# A nanobody against a Legionellales peptidase domain

The surface covered in this work is made mostly of loops from the target's N-terminal region, along with a few short stretches of strand. It offers a mixture of hydrophobic side chains, polar groups and exposed backbone. The target is a Peptidase S24/S26A/S26B/S26C domain-containing protein from a Legionellales bacterium.

Target sequence: MSDSVNEVPFLALIGNSTVNSAIEYVETSVDVSDNAFAVKAENDAFEPVISKDCTLIVEPNAELKEQSFAVIEHGGKQGIYFVKQNDAQEYIVTSNFVDNQYSKLMDESTIKGMVVQVKRLLDQ

Starting nanobody (VHH): QVQLVESGGGLVQAGGSLRLSCAASGSDFPPLIMGWYRQAPGKQRELVAAIYSNGIINYADSVKGRFTLSRDNAKNTVYLQMNSLKPEDTAVYYCNVAQKRQYWGQGTQVTVSS

Every structure here, and every gain or loss in binding, is a computational estimate rather than a measurement. Residues are numbered sequentially along each chain, not by an antibody scheme. Each variant is built on and compared with the reference, the best design so far. The first reference is the starting nanobody, which has no reliably modelled position on the target.

## CDR2 and the base of CDR3

The first variant changes tyrosine 52 to glutamine and asparagine 58 to lysine, both in CDR2. Predicted affinity increases greatly, and this becomes the reference. A defined complex emerges, with Gln52 against target Leu11 and Ala12 and Lys58 against target Val19 and Asn20. They hydrogen-bond to the backbone of Ala12 and Val19, respectively. Flexible polar side chains plausibly suit this exposed backbone, though their contributions cannot be separated.

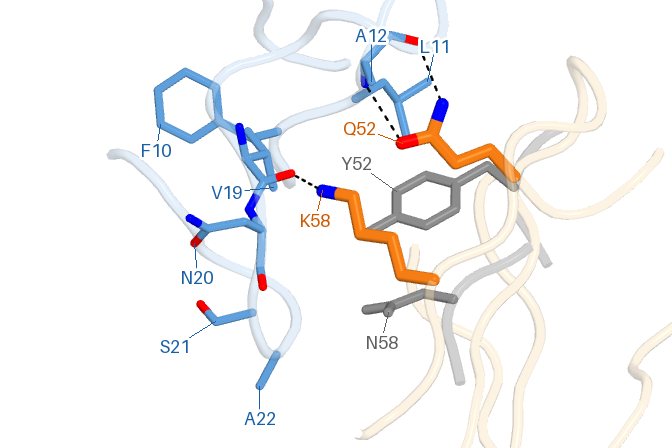
Tyrosine 52 to glutamine and asparagine 58 to lysine near target Leu11, Ala12 and Val19, with old side chains gray, new ones orange and target residues blue. In every panel, a dashed line is a polar contact in that particular model; only those that persist from model to model count as bonds in the text.

In CDR3, asparagine 96 to leucine with glutamine 99 to valine gives a much poorer predicted binder, with no dependable pose. Asn96 only grazes target Ile23, but Gln99 hydrogen-bonds to target Tyr25, Asn35 and the Asp34 backbone. Valine has no polar side chain and branches close to the main chain, which may fit poorly here, although Leu96 could equally be responsible.

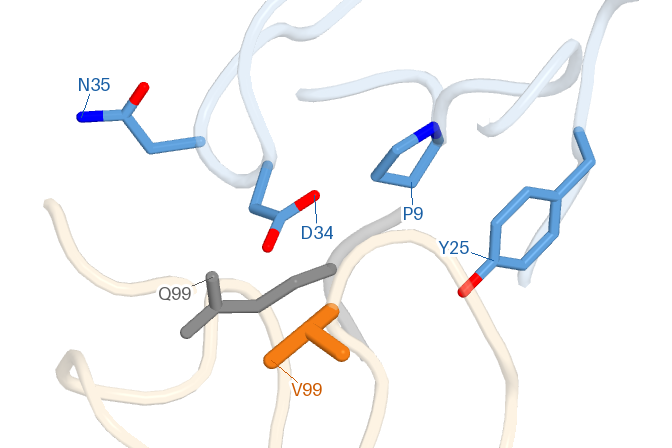
Glutamine 99 to valine beside target Tyr25, Asp34 and Asn35.

Reverting glutamine 52 to tyrosine while changing arginine 101 to tryptophan in CDR3 is computed to be highly unfavorable. The binder no longer settles on the target. Arg101 only brushes target Tyr25, so losing Gln52's bond to target Ala12 is the likelier cause. As in the starting design, Tyr52 accompanies an undefined complex.

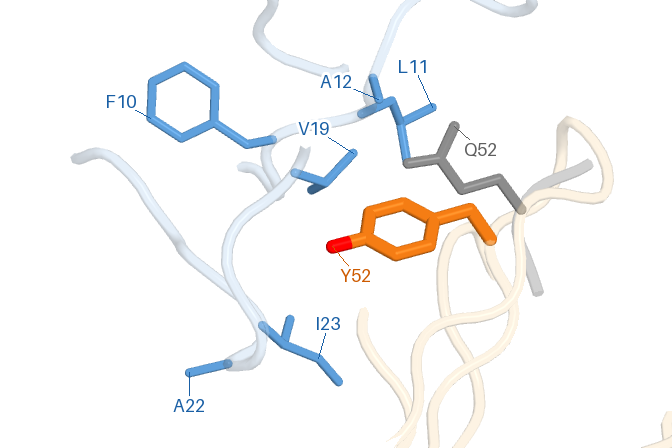
Glutamine 52 to tyrosine near target Leu11 and Ala12.

## Hydrophobic contacts and the Asn35 edge

Phenylalanine 29 to glycine in CDR1, together with isoleucine 56 to alanine in CDR2, is predicted to weaken binding. In the reference, Phe29 rests on target Asn35, and Ile56 covers target Ala12, Leu13 and Ile14. Neither small replacement keeps a steady contact, so lost packing is the natural explanation.

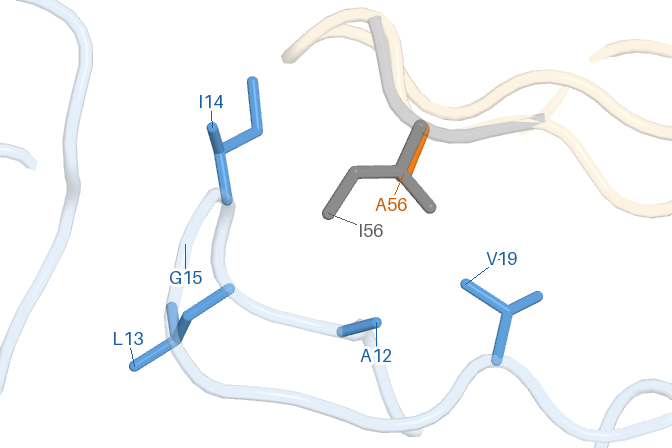
Isoleucine 56 to alanine beside target Ala12, Leu13 and Ile14.

Predicted affinity decreases sharply with leucine 32 to phenylalanine in CDR1 and lysine 58 to arginine. Leu32 sits among target Pro9, Leu11, Asn35 and Phe37, where a rigid ring may fit less well. Arginine keeps Lys58's charge but presents a broader tip to target Val19. The model yields no trustworthy complex in which to check either idea.

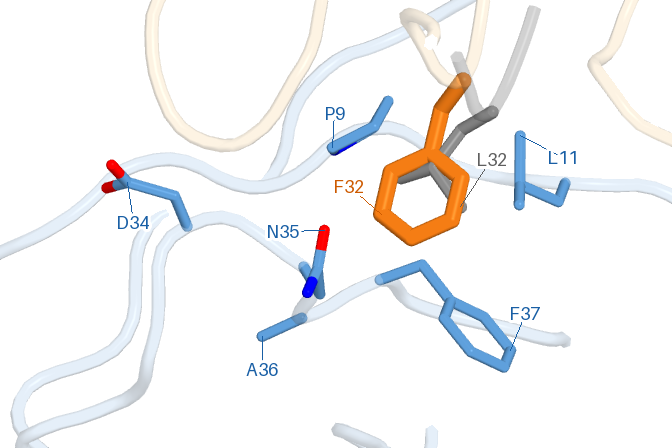
Leucine 32 to phenylalanine among target Pro9, Leu11, Asn35 and Phe37.

Glutamine 99 to leucine with arginine 101 to lysine is predicted to be beneficial, and both substitutions enter the reference. Leu99 keeps the main-chain hydrogen bond to target Tyr25 and packs against target Asn35, suggesting that glutamine's side-chain bonds are dispensable. Lys101, like arginine, hardly reaches Tyr25. Elsewhere, binder Ile56 gains contact with target Gly15, and binder Ala98 leaves target Ile23.

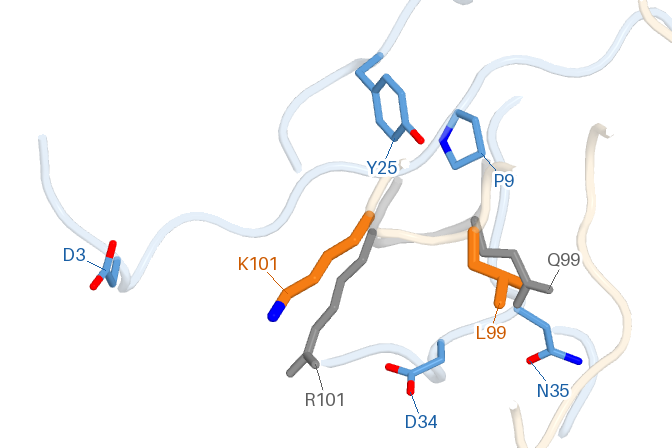
Glutamine 99 to leucine and arginine 101 to lysine near target Tyr25, Asp34 and Asn35.

Within CDR1, phenylalanine 29 to isoleucine plus isoleucine 33 to histidine is predicted to be strongly deleterious, and the docking becomes uncertain. Ile33 lies against target Leu11 and Ile23, a hydrophobic patch that probably suits a polar imidazole poorly. The variant also removes the ring that Phe29 lays over target Asp34 and Asn35.

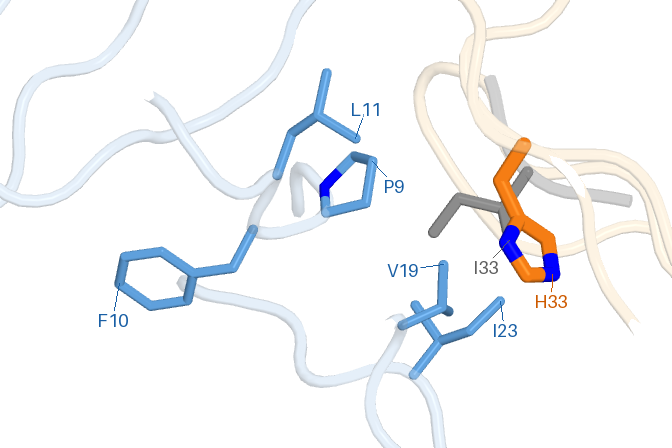
Isoleucine 33 to histidine near target Leu11 and Ile23.

## CDR3 and the far end of CDR2

The next variant combines phenylalanine 29 to tyrosine, lysine 58 to glutamine and leucine 99 to tryptophan. It is a far poorer predicted binder. Lys58 only skims target Asn16 in the current reference, whereas Gln58 bonds to the backbone of target Asn20 and Ala22. However, Tyr29 keeps only the contact with target Asn35, and Trp99 loses the hydrogen bond to target Tyr25. Binder Leu32 and Ile56 also lose packing, which may outweigh the new bonds.

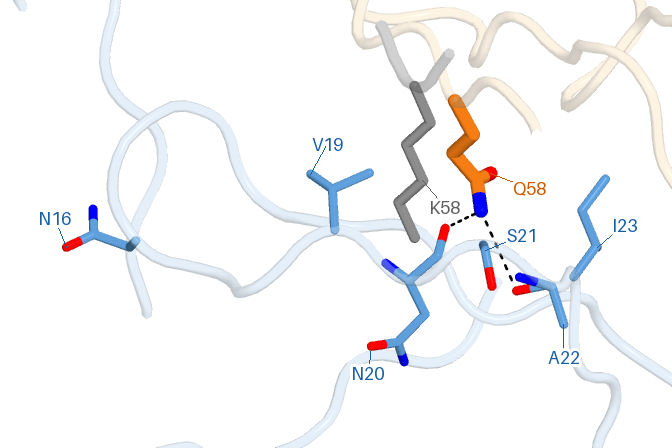
Lysine 58 to glutamine near target Asn16, Val19, Asn20 and Ala22.

Tyrosine 59 to alanine in CDR2, paired with leucine 99 to tryptophan, is predicted to weaken binding greatly. Position 59 gives up only a faint contact with target Val19. Trp99 again lacks the bond to target Tyr25, and binder Leu32 again leaves target Phe37. The repetition suggests that the indole is too bulky for this site.

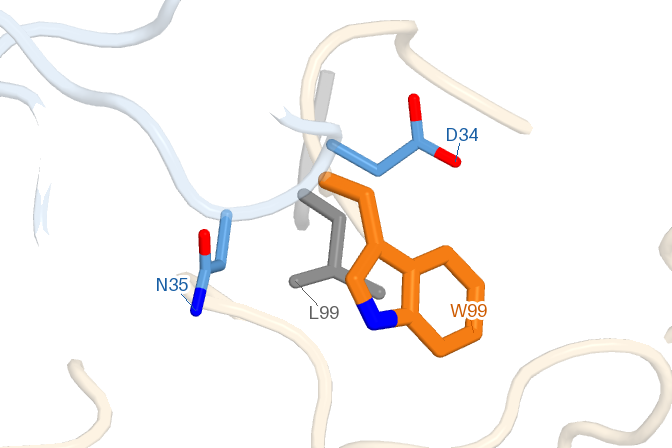
Leucine 99 to tryptophan beside target Asp34 and Asn35.

Three CDR3 substitutions, leucine 99 to methionine, lysine 100 to threonine and glutamine 102 to isoleucine, are together computed to be very unfavorable. No convincing pose remains. In the reference, Lys100 bonds to the backbone of target Val32 and Asp34 and forms a salt bridge with Asp34, while Gln102 packs against target Ile23 and Tyr25. Short, uncharged threonine probably cannot match lysine's reach, but any of the three may contribute.

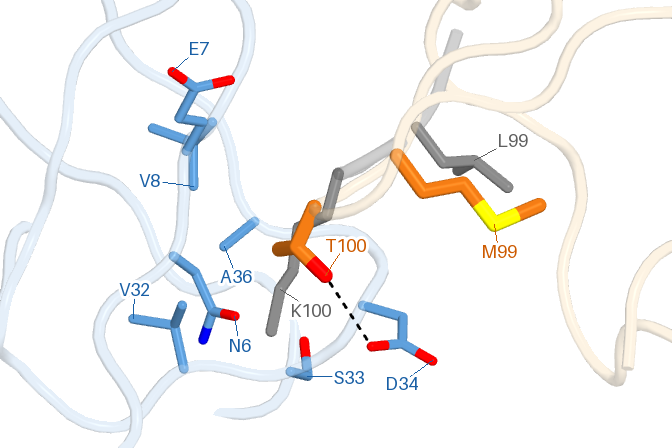
Leucine 99 to methionine and lysine 100 to threonine near target Val32, Ser33 and Asp34.

## The Phe37 region and the flanking loops

With phenylalanine 29 to leucine and, in CDR2, asparagine 54 to leucine, predicted affinity decreases steeply. Leu29 retains the contacts with target Asp34 and Asn35. Leu54 packs against target Leu11, Phe37, Gln78 and Lys112 and bonds to Gln78 through its backbone, but loses Asn54's hydrogen bond to the target Ala12 backbone. Binder Gln52 also stops packing on Ala12. Broader hydrophobic contact may be a poor exchange for that polar anchor.

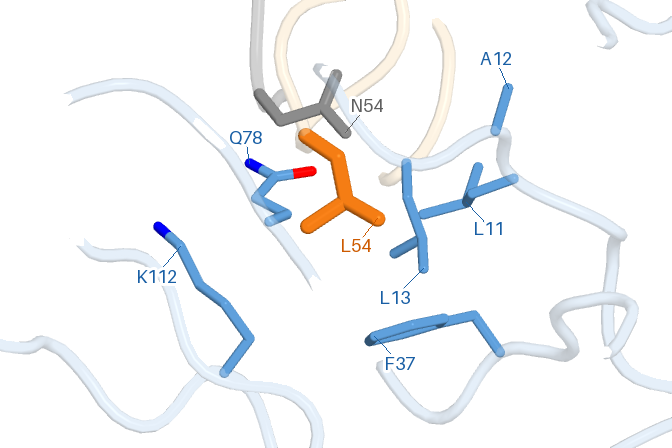
Asparagine 54 to leucine among target Ala12, Phe37, Gln78 and Lys112.

Leucine 32 to phenylalanine, isoleucine 33 to leucine and leucine 99 to glutamine make a much poorer predicted binder. Phe32 loses target Pro9 and Leu11, while Leu33 keeps isoleucine's partners and Gln99 hydrogen-bonds to target Asp34 and Asn35. Binder framework residues Tyr37 and Leu47 gain contacts, but Asn54's bond to target Ala12 and Lys100's salt bridge disappear. The ring at 32 may be unseating the binder, as both variants carrying it fare badly.

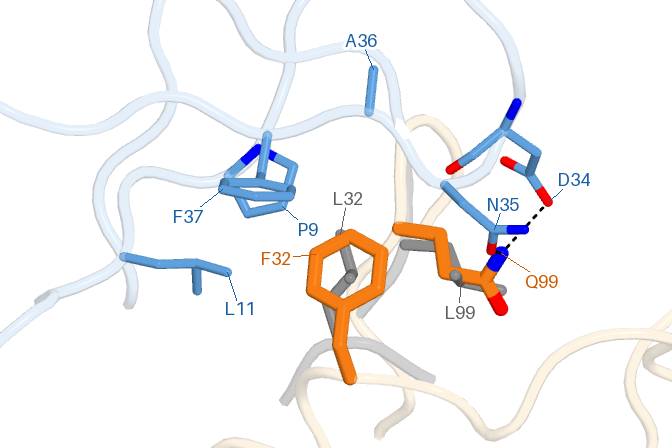
Leucine 32 to phenylalanine and leucine 99 to glutamine near target Pro9, Leu11, Asn35 and Phe37.

Changing leucine 99 to arginine and lysine 100 to arginine is predicted to be deleterious. Arg99 holds the main-chain bond to target Tyr25 but no longer packs on target Asn35. Arg100 still bonds to target Val32 and reaches target Asn6, Glu7 and Val8, yet loses both the backbone pairing and the salt bridge with Asp34. Positive charge alone seems insufficient here.

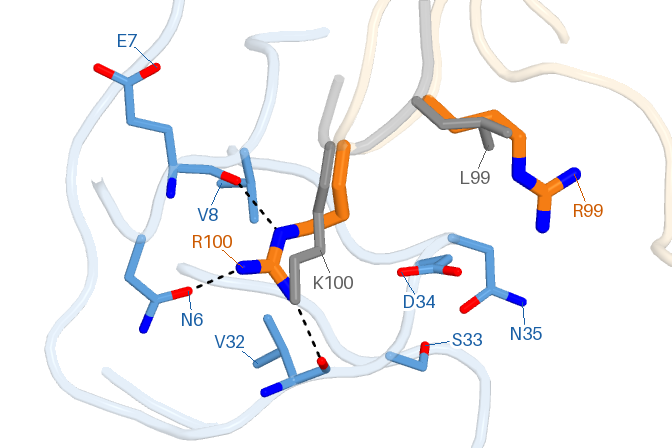
Leucine 99 to arginine and lysine 100 to arginine near target Asn6, Glu7, Val32 and Asp34.

Lysine 58 to tyrosine, tyrosine 59 to arginine and leucine 99 to valine are computed to be strongly unfavorable in combination. Tyr58 packs against target Asn20 and Ala22, Arg59 finds no steady partner, and Val99 loses the bond to target Tyr25. The binder shifts, taking its Ile56 off target Leu13 and Gly15, so the loss is hard to assign to one site.

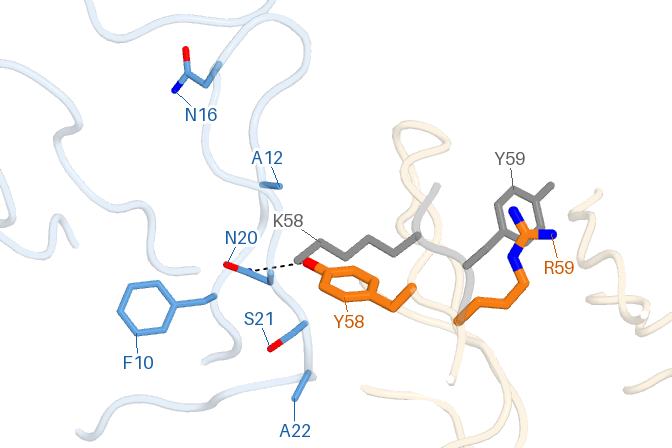
Lysine 58 to tyrosine and tyrosine 59 to arginine near target Asn16, Asn20 and Ala22.

## The rim at Asn61 and Gln78

Aspartate 28 to threonine and phenylalanine 29 to tyrosine in CDR1, with serine 53 to isoleucine in CDR2, are predicted to strengthen binding. This variant becomes the reference. Tyr29 still covers target Asp34 and Asn35, and adds packing and a hydrogen bond with target Asn61. Position 28 stays clear of the target, position 53 still only grazes target Leu11, and binder Lys100 loses its salt bridge. The Asn61 bond is a plausible source of the gain, although Tyr29 does not form it in the earlier variant with Gln58 and Trp99.

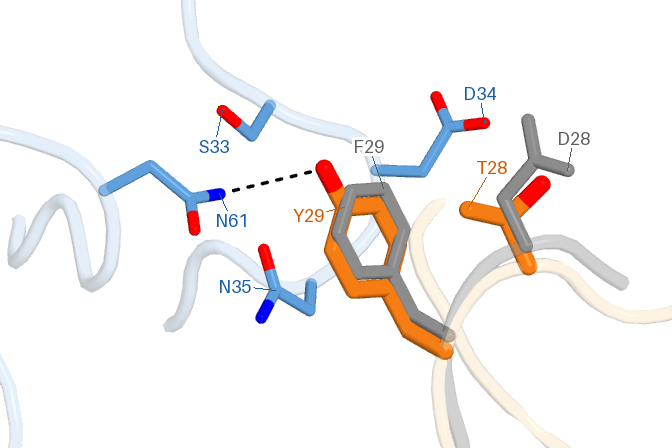
Aspartate 28 to threonine and phenylalanine 29 to tyrosine near target Asp34, Asn35 and Asn61.

Asparagine 54 to tyrosine with lysine 101 to tyrosine gives a poorer predicted binder. Like leucine before it, Tyr54 spreads over target Leu11, Phe37, Gln78 and Lys112 but gives up the bond to target Ala12, again suggesting that this bond matters. Tyr101 remains marginal to the interface, and binder Lys100 loses its bond to target Val32.

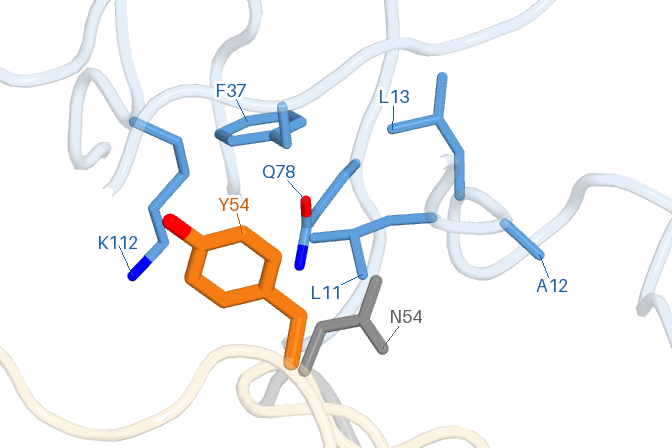
Asparagine 54 to tyrosine among target Ala12, Phe37, Gln78 and Lys112.

## What the target favors

The best design carries Thr28, Tyr29, Gln52, Ile53, Lys58, Leu99 and Lys101 as its changes from the start. It is a far better predicted binder than the starting nanobody, with a confidently modelled interface.

Final sequence: QVQLVESGGGLVQAGGSLRLSCAASGSTYPPLIMGWYRQAPGKQRELVAAIQINGIIKYADSVKGRFTLSRDNAKNTVYLQMNSLKPEDTAVYYCNVALKKQYWGQGTQVTVSS

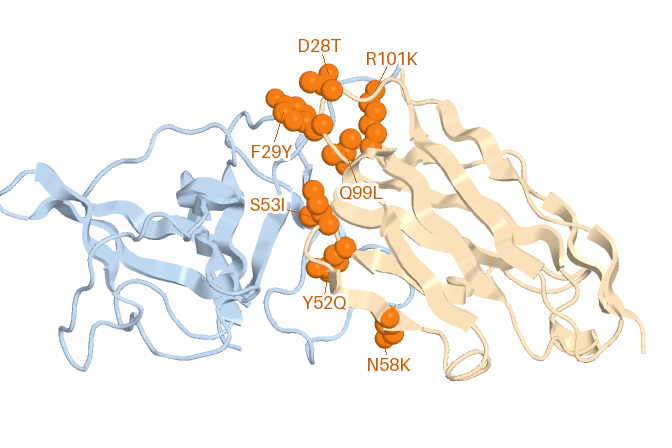
The final complex, with the target pale blue, the binder pale orange and side chains that differ from the start as orange spheres.

The predictions favor aliphatic side chains over the target's hydrophobic surface: binder Leu32 against Pro9, Leu11 and Phe37, Ile33 against Leu11 and Ile23, and Ile56 along Ala12 to Gly15. Exposed target backbone suits hydrogen-bond donors, with binder Gln52 and Asn54 at Ala12 and Lys58 at Val19.

Around target Asp34 and Asn35, the models prefer tyrosine at binder position 29, leucine at 99 and lysine at 100. Main-chain bonds from Leu99 to target Tyr25 and from Lys100 to target Asp34 persist in the best design, while the salt bridge appears dispensable. Binder Gln102 adds packing on Tyr25.

Every variant changes several residues, so these preferences are inferences. The predictions argue against rings at binder positions 32 and 52, histidine at 33, large hydrophobic groups at 54, tryptophan or valine at 99, and trimming 29 and 56. Additional contacts tend to be unfavorable when they come at the cost of the hydrogen bonds to target Ala12, Tyr25 or Asp34.